The target is ClpS, the bacterial ATP-dependent Clp protease adaptor.

Target sequence: MARGRMDGMTERPEGQTGPRKSGPRVDRPWKVILYNDDVHKFEDVVRQVRKATGFSLLRAMEITYVAHNVGEAVVYEGAFIDCVQVADELRKAGLSARIFG

Starting binder sequence: SIDELLRELKRLYEKVIRLLEELRRAYAGTPELAAVEAFIRFIKAAYRQLVAEANRAKKGSKGARKAIRKQIRGVIRFYRVVIRALRRELAALQ

Every structure and every effect on binding described here comes from computation, not from experiment.

## Trial 1: R88K

R88K leaves predicted binding essentially unchanged. Position 88 lies in the binder's third helix, where neither arginine nor lysine holds a lasting contact with the target. Neighbouring Glu89 loses its contact with the target's Leu57, at no evident cost. The starting design is kept.

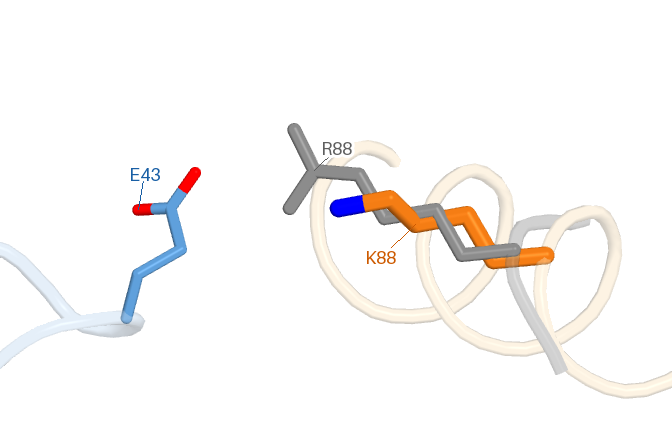
R88K near the target's Glu43, with the old side chain in gray, the new one in orange and target residues in blue. The close-ups each come from a single predicted structure, whose polar contacts are dashed; some don't hold up in repeat predictions, and the text doesn't count them.

## Trial 2: L86M/E89Q

L86M/E89Q gives a predicted gain. In helix 3, Leu86 only grazes the target's Leu58, whereas the longer, more flexible methionine settles against it. Gln89 rests on the target's Leu57 just as the glutamate did, but without bringing a charge to that greasy side chain. Either change could help, and their shares cannot be separated. Both are carried forward.

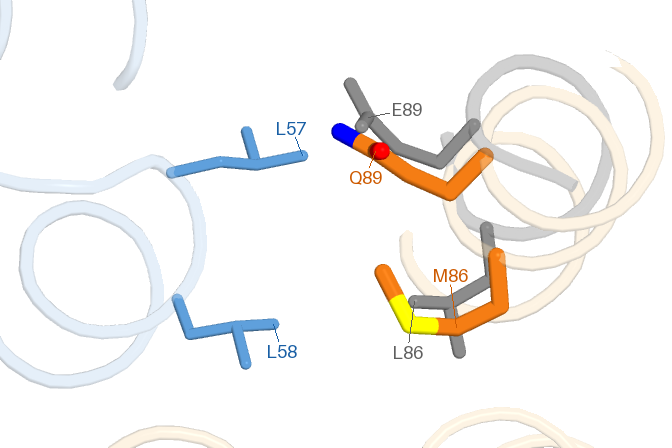
L86M and E89Q with the target's Leu57 and Leu58.

## Trial 3: F39L/R84K

With F39L/R84K, the design comes out far behind in the prediction. The variant has no reliable placement on the target, so we can only consider what was taken away. Phe39, in helix 2, lies across the target's Leu58, Met61 and Glu62, a surface that leucine may be too small to cover. Arg84, in helix 3, forms a salt bridge with the target's Glu43; lysine keeps the charge but has less reach. Either mutation could be responsible, and neither is kept.

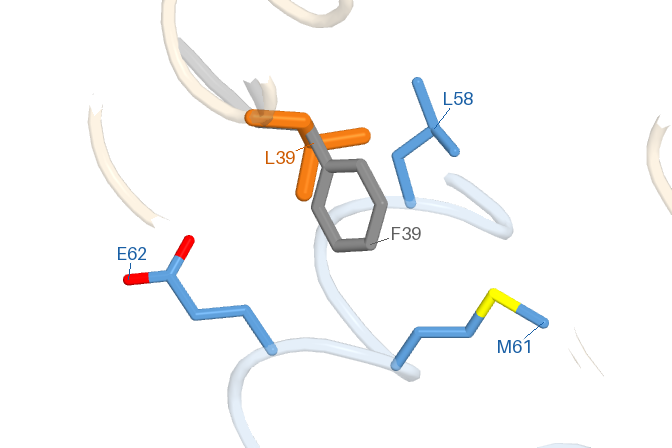
F39L laid onto the earlier design's pose, beside the target's Leu58, Met61 and Glu62.

## Trial 4: V82I/M86F

V82I/M86F is predicted to weaken binding sharply. In the best design so far, Val82 just brushes the target's Met61 and Met86 leans on the target's Leu58. The mutations add bulk at one position and rigidity at the other, a turn apart on helix 3. Crowding is plausible, but the modelled complex is too uncertain to show it. The pair is dropped.

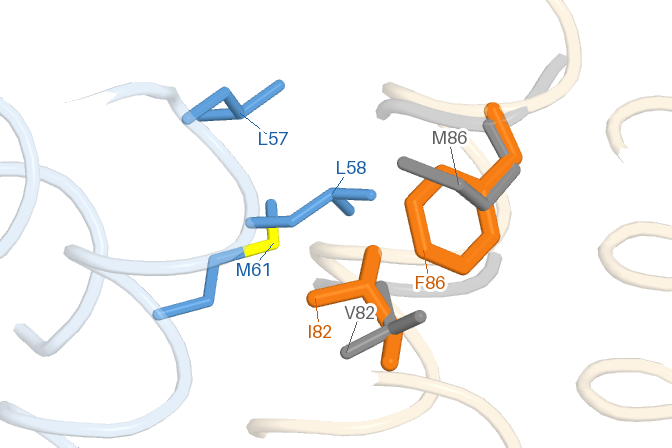
V82I and M86F with the target's Leu57, Leu58 and Met61.

## Trial 5: F78M/R84K

A large predicted loss follows F78M/R84K. Phe78, in helix 3, nestles among the target's Phe42, Met61 and Tyr65, an aromatic and sulfur-containing patch well suited to a flat ring. Methionine is hydrophobic too, but lacks that broad face. Since the binder's salt-bridging Arg84 also changes and no dependable pose emerges, this trial cannot apportion the loss. Both are discarded.

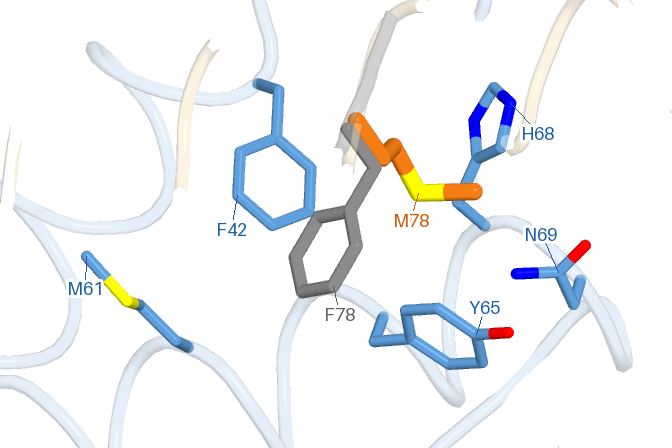
F78M with the target's Phe42, Met61, Tyr65, His68 and Asn69.

## Trial 6: K70Y/V82F

K70Y/V82F falls far behind the best design so far in the prediction. Both original helix 3 residues make only glancing contact, Lys70 with the target's Asp38 and Val82 with its Met61. The new rings cannot be placed with confidence. Both variants that enlarge position 82 fare poorly, which may mean space is tight there, although each carries a second mutation. Lys70 and Val82 stay.

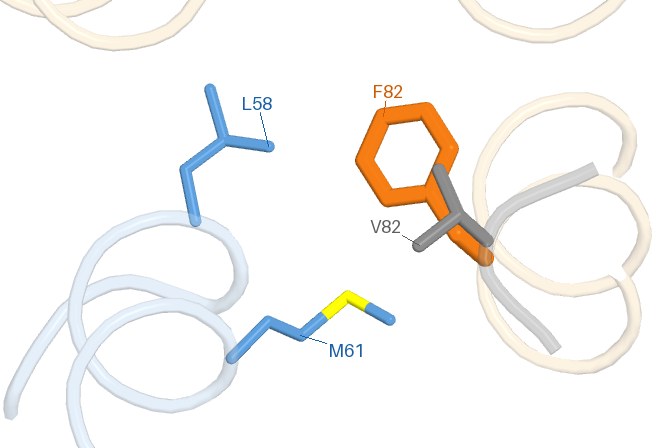
V82F with the target's Leu58 and Met61.

## Trial 7: V81R/R84H

V81R/R84H brings a steep predicted loss. Val81 and Arg84, on helix 3, both meet the target's Glu43, one by packing and the other through a salt bridge. On paper, Arg81 could replace the charge that a shorter, mostly neutral histidine gives up, but the model finds no convincing arrangement. One possibility is that position 81 lies too close to the target's hydrophobic patch to suit a charge. Neither mutation is retained.

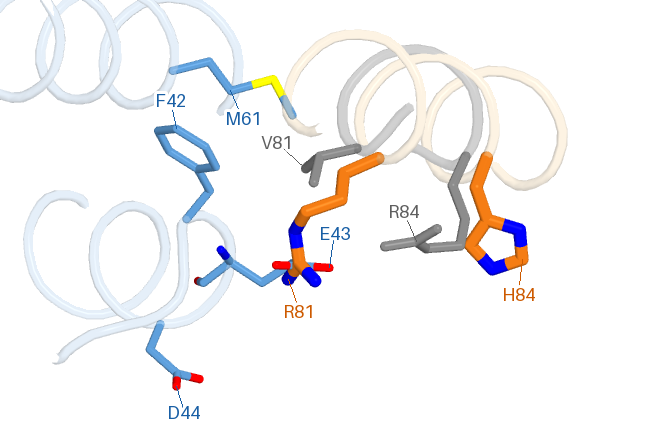
V81R and R84H laid onto the earlier design's pose, with the target's Phe42, Glu43, Asp44 and Met61.

## Trial 8: F42R/R84K

The prediction puts F42R/R84K far behind. The binder's Phe42, in helix 2, covers the target's Glu62, Tyr65 and Val66. Arginine might pair with that glutamate, but it would be a poor substitute for a nonpolar ring against the tyrosine and valine. This remains an inference, because the pose is unreliable and the binder's Arg84 is replaced as well. The best design so far stands.

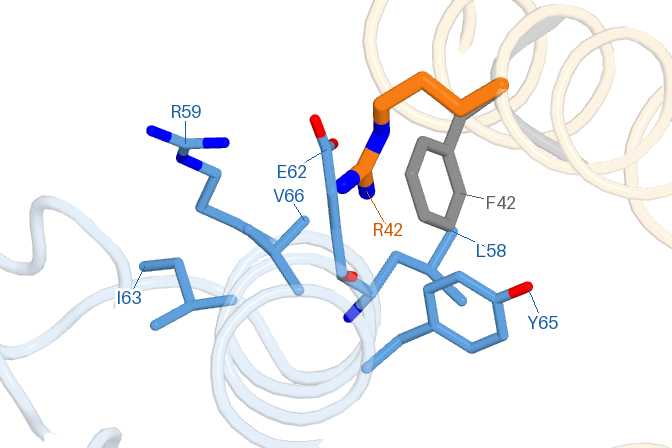
F42R laid onto the earlier design's pose, among the target's Leu58, Arg59, Glu62, Ile63, Tyr65 and Val66.

## Trial 9: A35D

A35D is predicted to strengthen binding. Ala35, in helix 2, makes only slight contact with the target's Leu58. Aspartate instead forms a hydrogen bond to the target's Ser56, a loop residue just before the helix that carries Leu57 and Leu58. A short carboxylate is a good partner for a serine, and as this is the only mutation, the new bond is the likely source of the gain. Asp35 is carried forward.

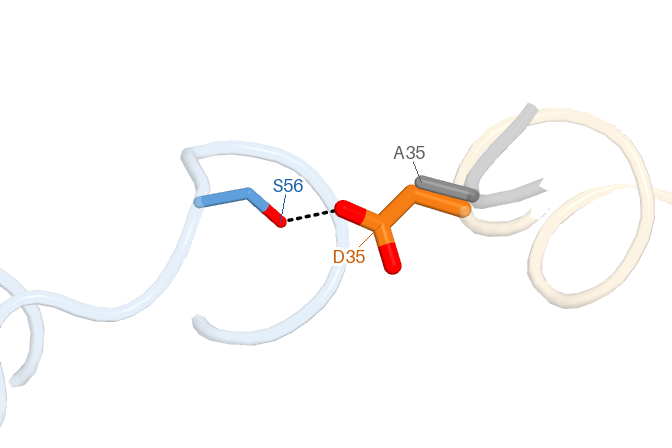
A35D with the target's Ser56.

## Trial 10: F39Y/A85M

F39Y/A85M weakens predicted binding greatly. Tyr39 in helix 2 keeps the phenylalanine's contacts with the target's Leu58, Met61 and Glu62. In helix 3, Ala85 scarcely reaches the target's Leu57 and Met61, while Met85 presses against its Glu43, Val46 and Met61. The binder's Val82 also closes in on Met61.

The contacts look richer, so they do not explain the loss. A poorly accommodated hydroxyl at 39 or excess bulk at 85 could each be the cause. Both mutations are set aside.

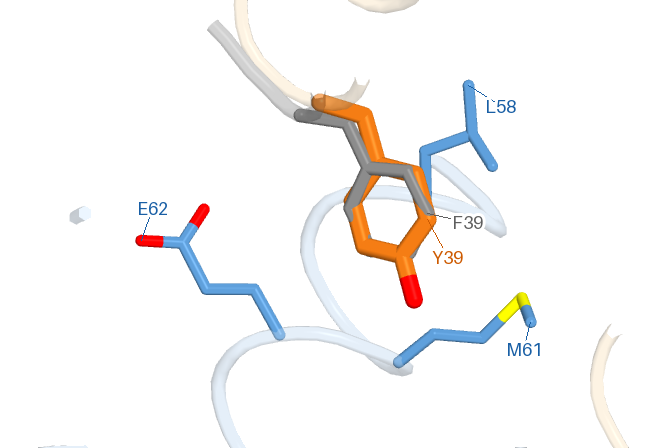
F39Y with the target's Leu58, Met61 and Glu62.

## Trial 11: F78M

On its own, F78M produces a large predicted loss. Met78 still touches the target's Phe42 and Tyr65, but trades Met61 for His68. Nearby binder residues make new contacts, Val81 with the target's Phe42, and Val82 and Ala85 with its Met61, yet these do not compensate. The likeliest reading is that this site needs an aromatic ring, and that hydrophobicity alone is not enough. It also means trial 5 can be explained without R84K. Phe78 remains.

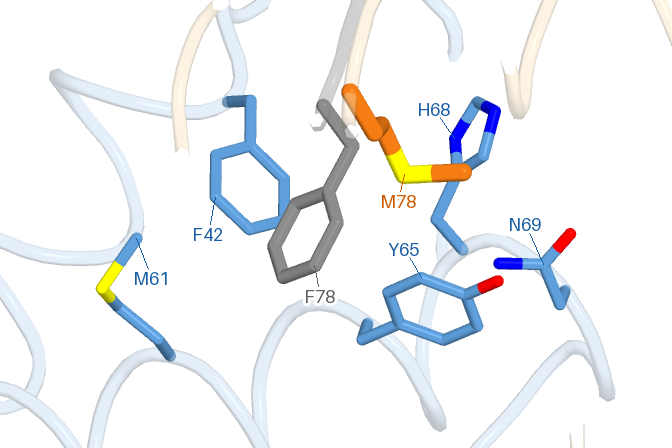
F78M with the target's Phe42, Met61, Tyr65, His68 and Asn69.

## Trial 12: D35F/F78M

D35F/F78M also comes out far behind in the prediction. Phenylalanine at 35 cannot make the aspartate's hydrogen bond to the target's Ser56, and position 78 again loses the ring that sits among the target's Phe42, Met61 and Tyr65. No trustworthy pose is found. F78M is costly enough alone that we learn little about D35F, and neither is kept.

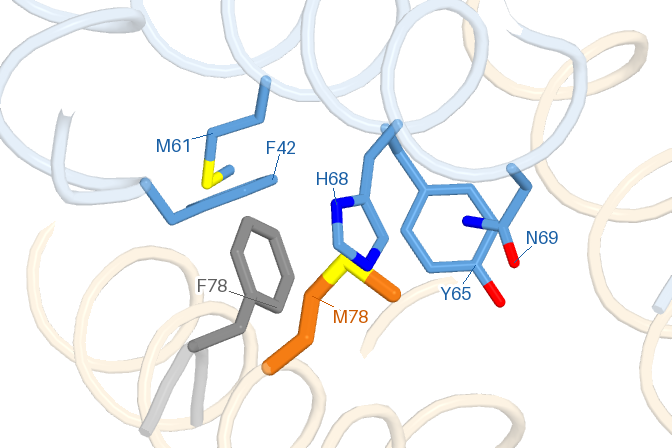
F78M, from the D35F/F78M variant, with the target's Phe42, Met61, Tyr65, His68 and Asn69.

## Trial 13: A46N/F78M

For A46N/F78M, the result is a heavy predicted loss. Ala46, in helix 2, rests against the target's Tyr65; asparagine preserves that contact and adds a hydrogen bond to the same residue. The binder's Met78 once more exchanges the target's Met61 for His68. Whatever the new bond is worth, it does not make up for the missing ring. The variant is dropped.

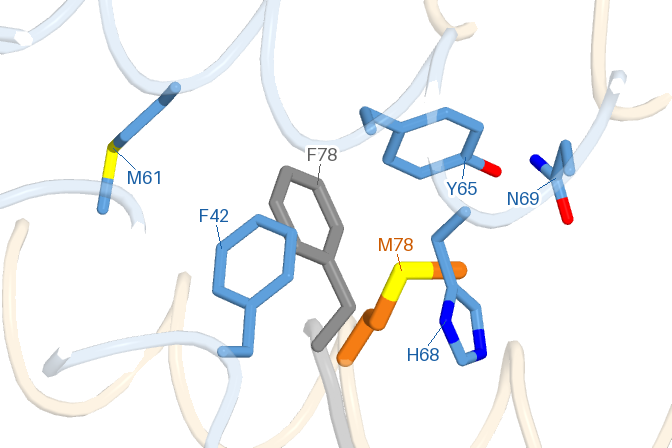
F78M, from the A46N/F78M variant, with the target's Phe42, Met61, Tyr65, His68 and Asn69.

## Trial 14: F42H/R84Q

F42H/R84Q is predicted to weaken binding severely. Histidine offers a smaller, more polar ring where the binder's Phe42 covers the target's Glu62, Tyr65 and Val66. Glutamine at 84 removes the charge that pairs with the target's Glu43. The modelled complex is again doubtful. As in trial 8, positions 42 and 84 change together, so their effects stay entangled. Both keep their original residues.

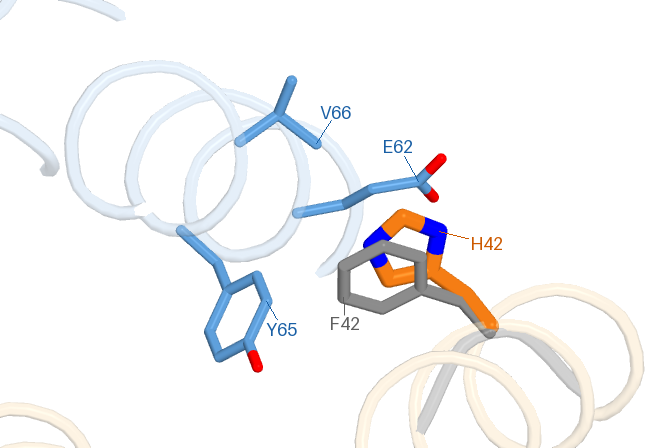
F42H laid onto the earlier design's pose, beside the target's Glu62, Tyr65 and Val66.

## Trial 15: F78Y/V81Y

F78Y/V81Y comes out ahead in the prediction. Tyr78 keeps a ring against the target's Phe42 and Tyr65, and in place of packing on Met61 it hydrogen-bonds to that residue's backbone. A turn along helix 3, Val81 reaches only the target's Glu43, whereas Tyr81 spreads over Phe42, Glu43, Val46 and Met61. The binder's Met86 gains a contact with Met61 too.

The pair seems to cover the hydrophobic patch more fully while adding a polar anchor, though neither mutation can be credited alone. Both join the best design so far.

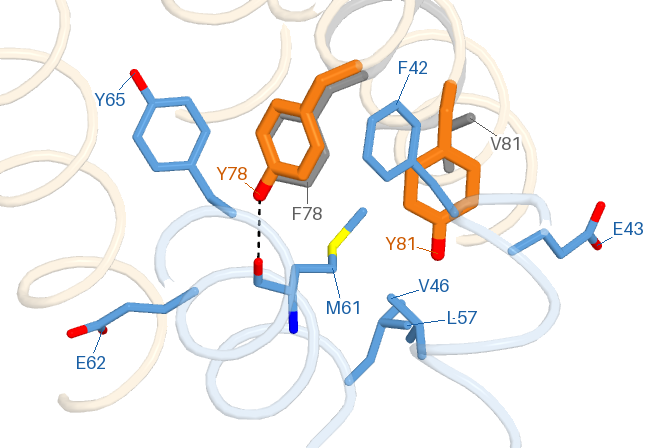
F78Y and V81Y with the target's Phe42, Glu43, Val46, Leu57, Met61, Glu62 and Tyr65.

## Trial 16: A85F

A85F gives a predicted loss. Ala85, in helix 3, only skims the target's Met61, and phenylalanine makes fuller contact with both Leu57 and Met61. Elsewhere, however, the binder's Asp35 loses its hydrogen bond to the target's Ser56, and Met86 comes away from Leu58 and Met61. The ring probably acts as a wedge, gaining local contact while displacing its neighbours. A need for a small residue here would also fit the result with methionine in trial 10. Ala85 stays.

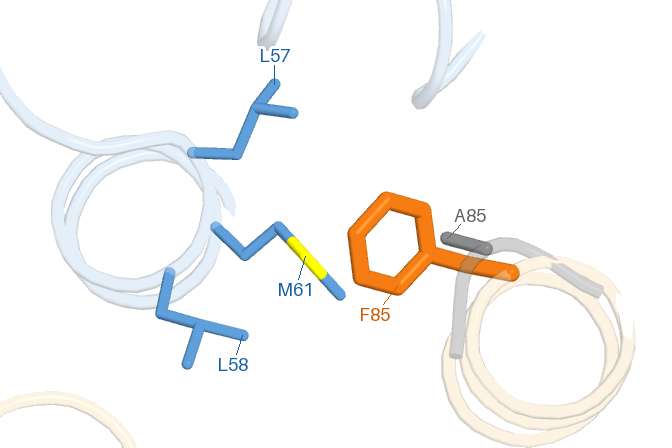
A85F with the target's Leu57, Leu58 and Met61.

## Trial 17: Y81F/R88K

Y81F/R88K makes no appreciable difference to predicted binding. Phe81 covers the same target residues as the tyrosine, namely Phe42, Glu43, Val46 and Met61, and the binder's Ala85 now sits against Met61. Arg88, which forms a salt bridge with the target's Glu43 in the best design so far, gives way to a lysine with no stable partner. Unless the effects cancel, the ring at 81 matters more than its hydroxyl, and this salt bridge adds little. The mutations are not adopted.

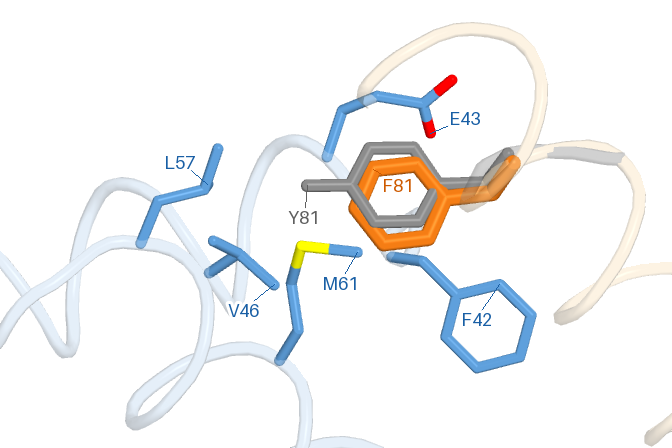
Y81F with the target's Phe42, Glu43, Val46, Leu57 and Met61.

## The final design

The best design overall is that of trial 15, carrying A35D/F78Y/V81Y/L86M/E89Q. It shows a large predicted gain over the start, and its interface is modelled with confidence.

Final sequence: SIDELLRELKRLYEKVIRLLEELRRAYAGTPELADVEAFIRFIKAAYRQLVAEANRAKKGSKGARKAIRKQIRGVIRYYRYVIRAMRRQLAALQ

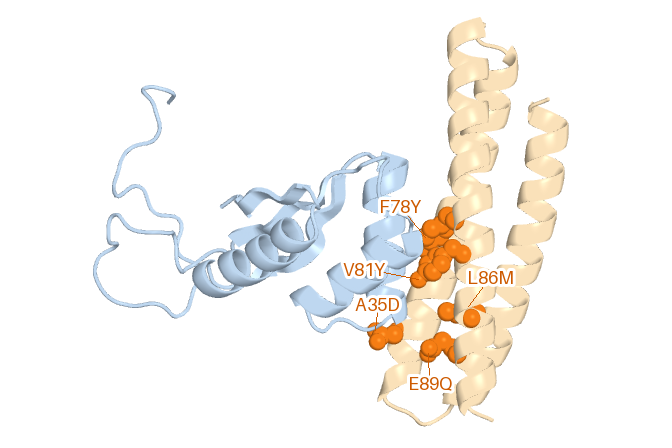
The whole final complex, with the target in pale blue, the binder in pale orange and side chains that differ from the start as orange spheres.

## What the target wants from a binder

The predictions favor aromatic rings over the target's helical surface around Phe42, Met61 and Tyr65. The clearest requirement is at binder position 78, where phenylalanine or tyrosine serves and methionine does not. Position 81 takes either ring. In helix 2, the predictions support keeping Phe39 and Phe42, although each was replaced only alongside another mutation.

Around the rings, the favored design uses smaller or flexible nonpolar residues: Val36 and Met86 on the target's Leu58, Val82 and Met86 on its Met61, and Ala46 and Val75 on its Tyr65. At the rim, a short hydrogen-bonding residue, Asp35, is favored opposite the target's Ser56. Neutral Gln89 lies against the target's Leu57, and Gln71 hydrogen-bonds to its Asn69. The target's Glu43 pairs with Arg84 at the start and Arg88 at the end, but neither bridge is shown to be essential.

The predictions argue against giving up the ring at 78 and against bulk at 85. More tentatively, they disfavor enlarging Val82, putting a charge at 81, or placing polar residues at binder position 42. Added contacts appear to help only when the existing packing and hydrogen bonds can be preserved or replaced.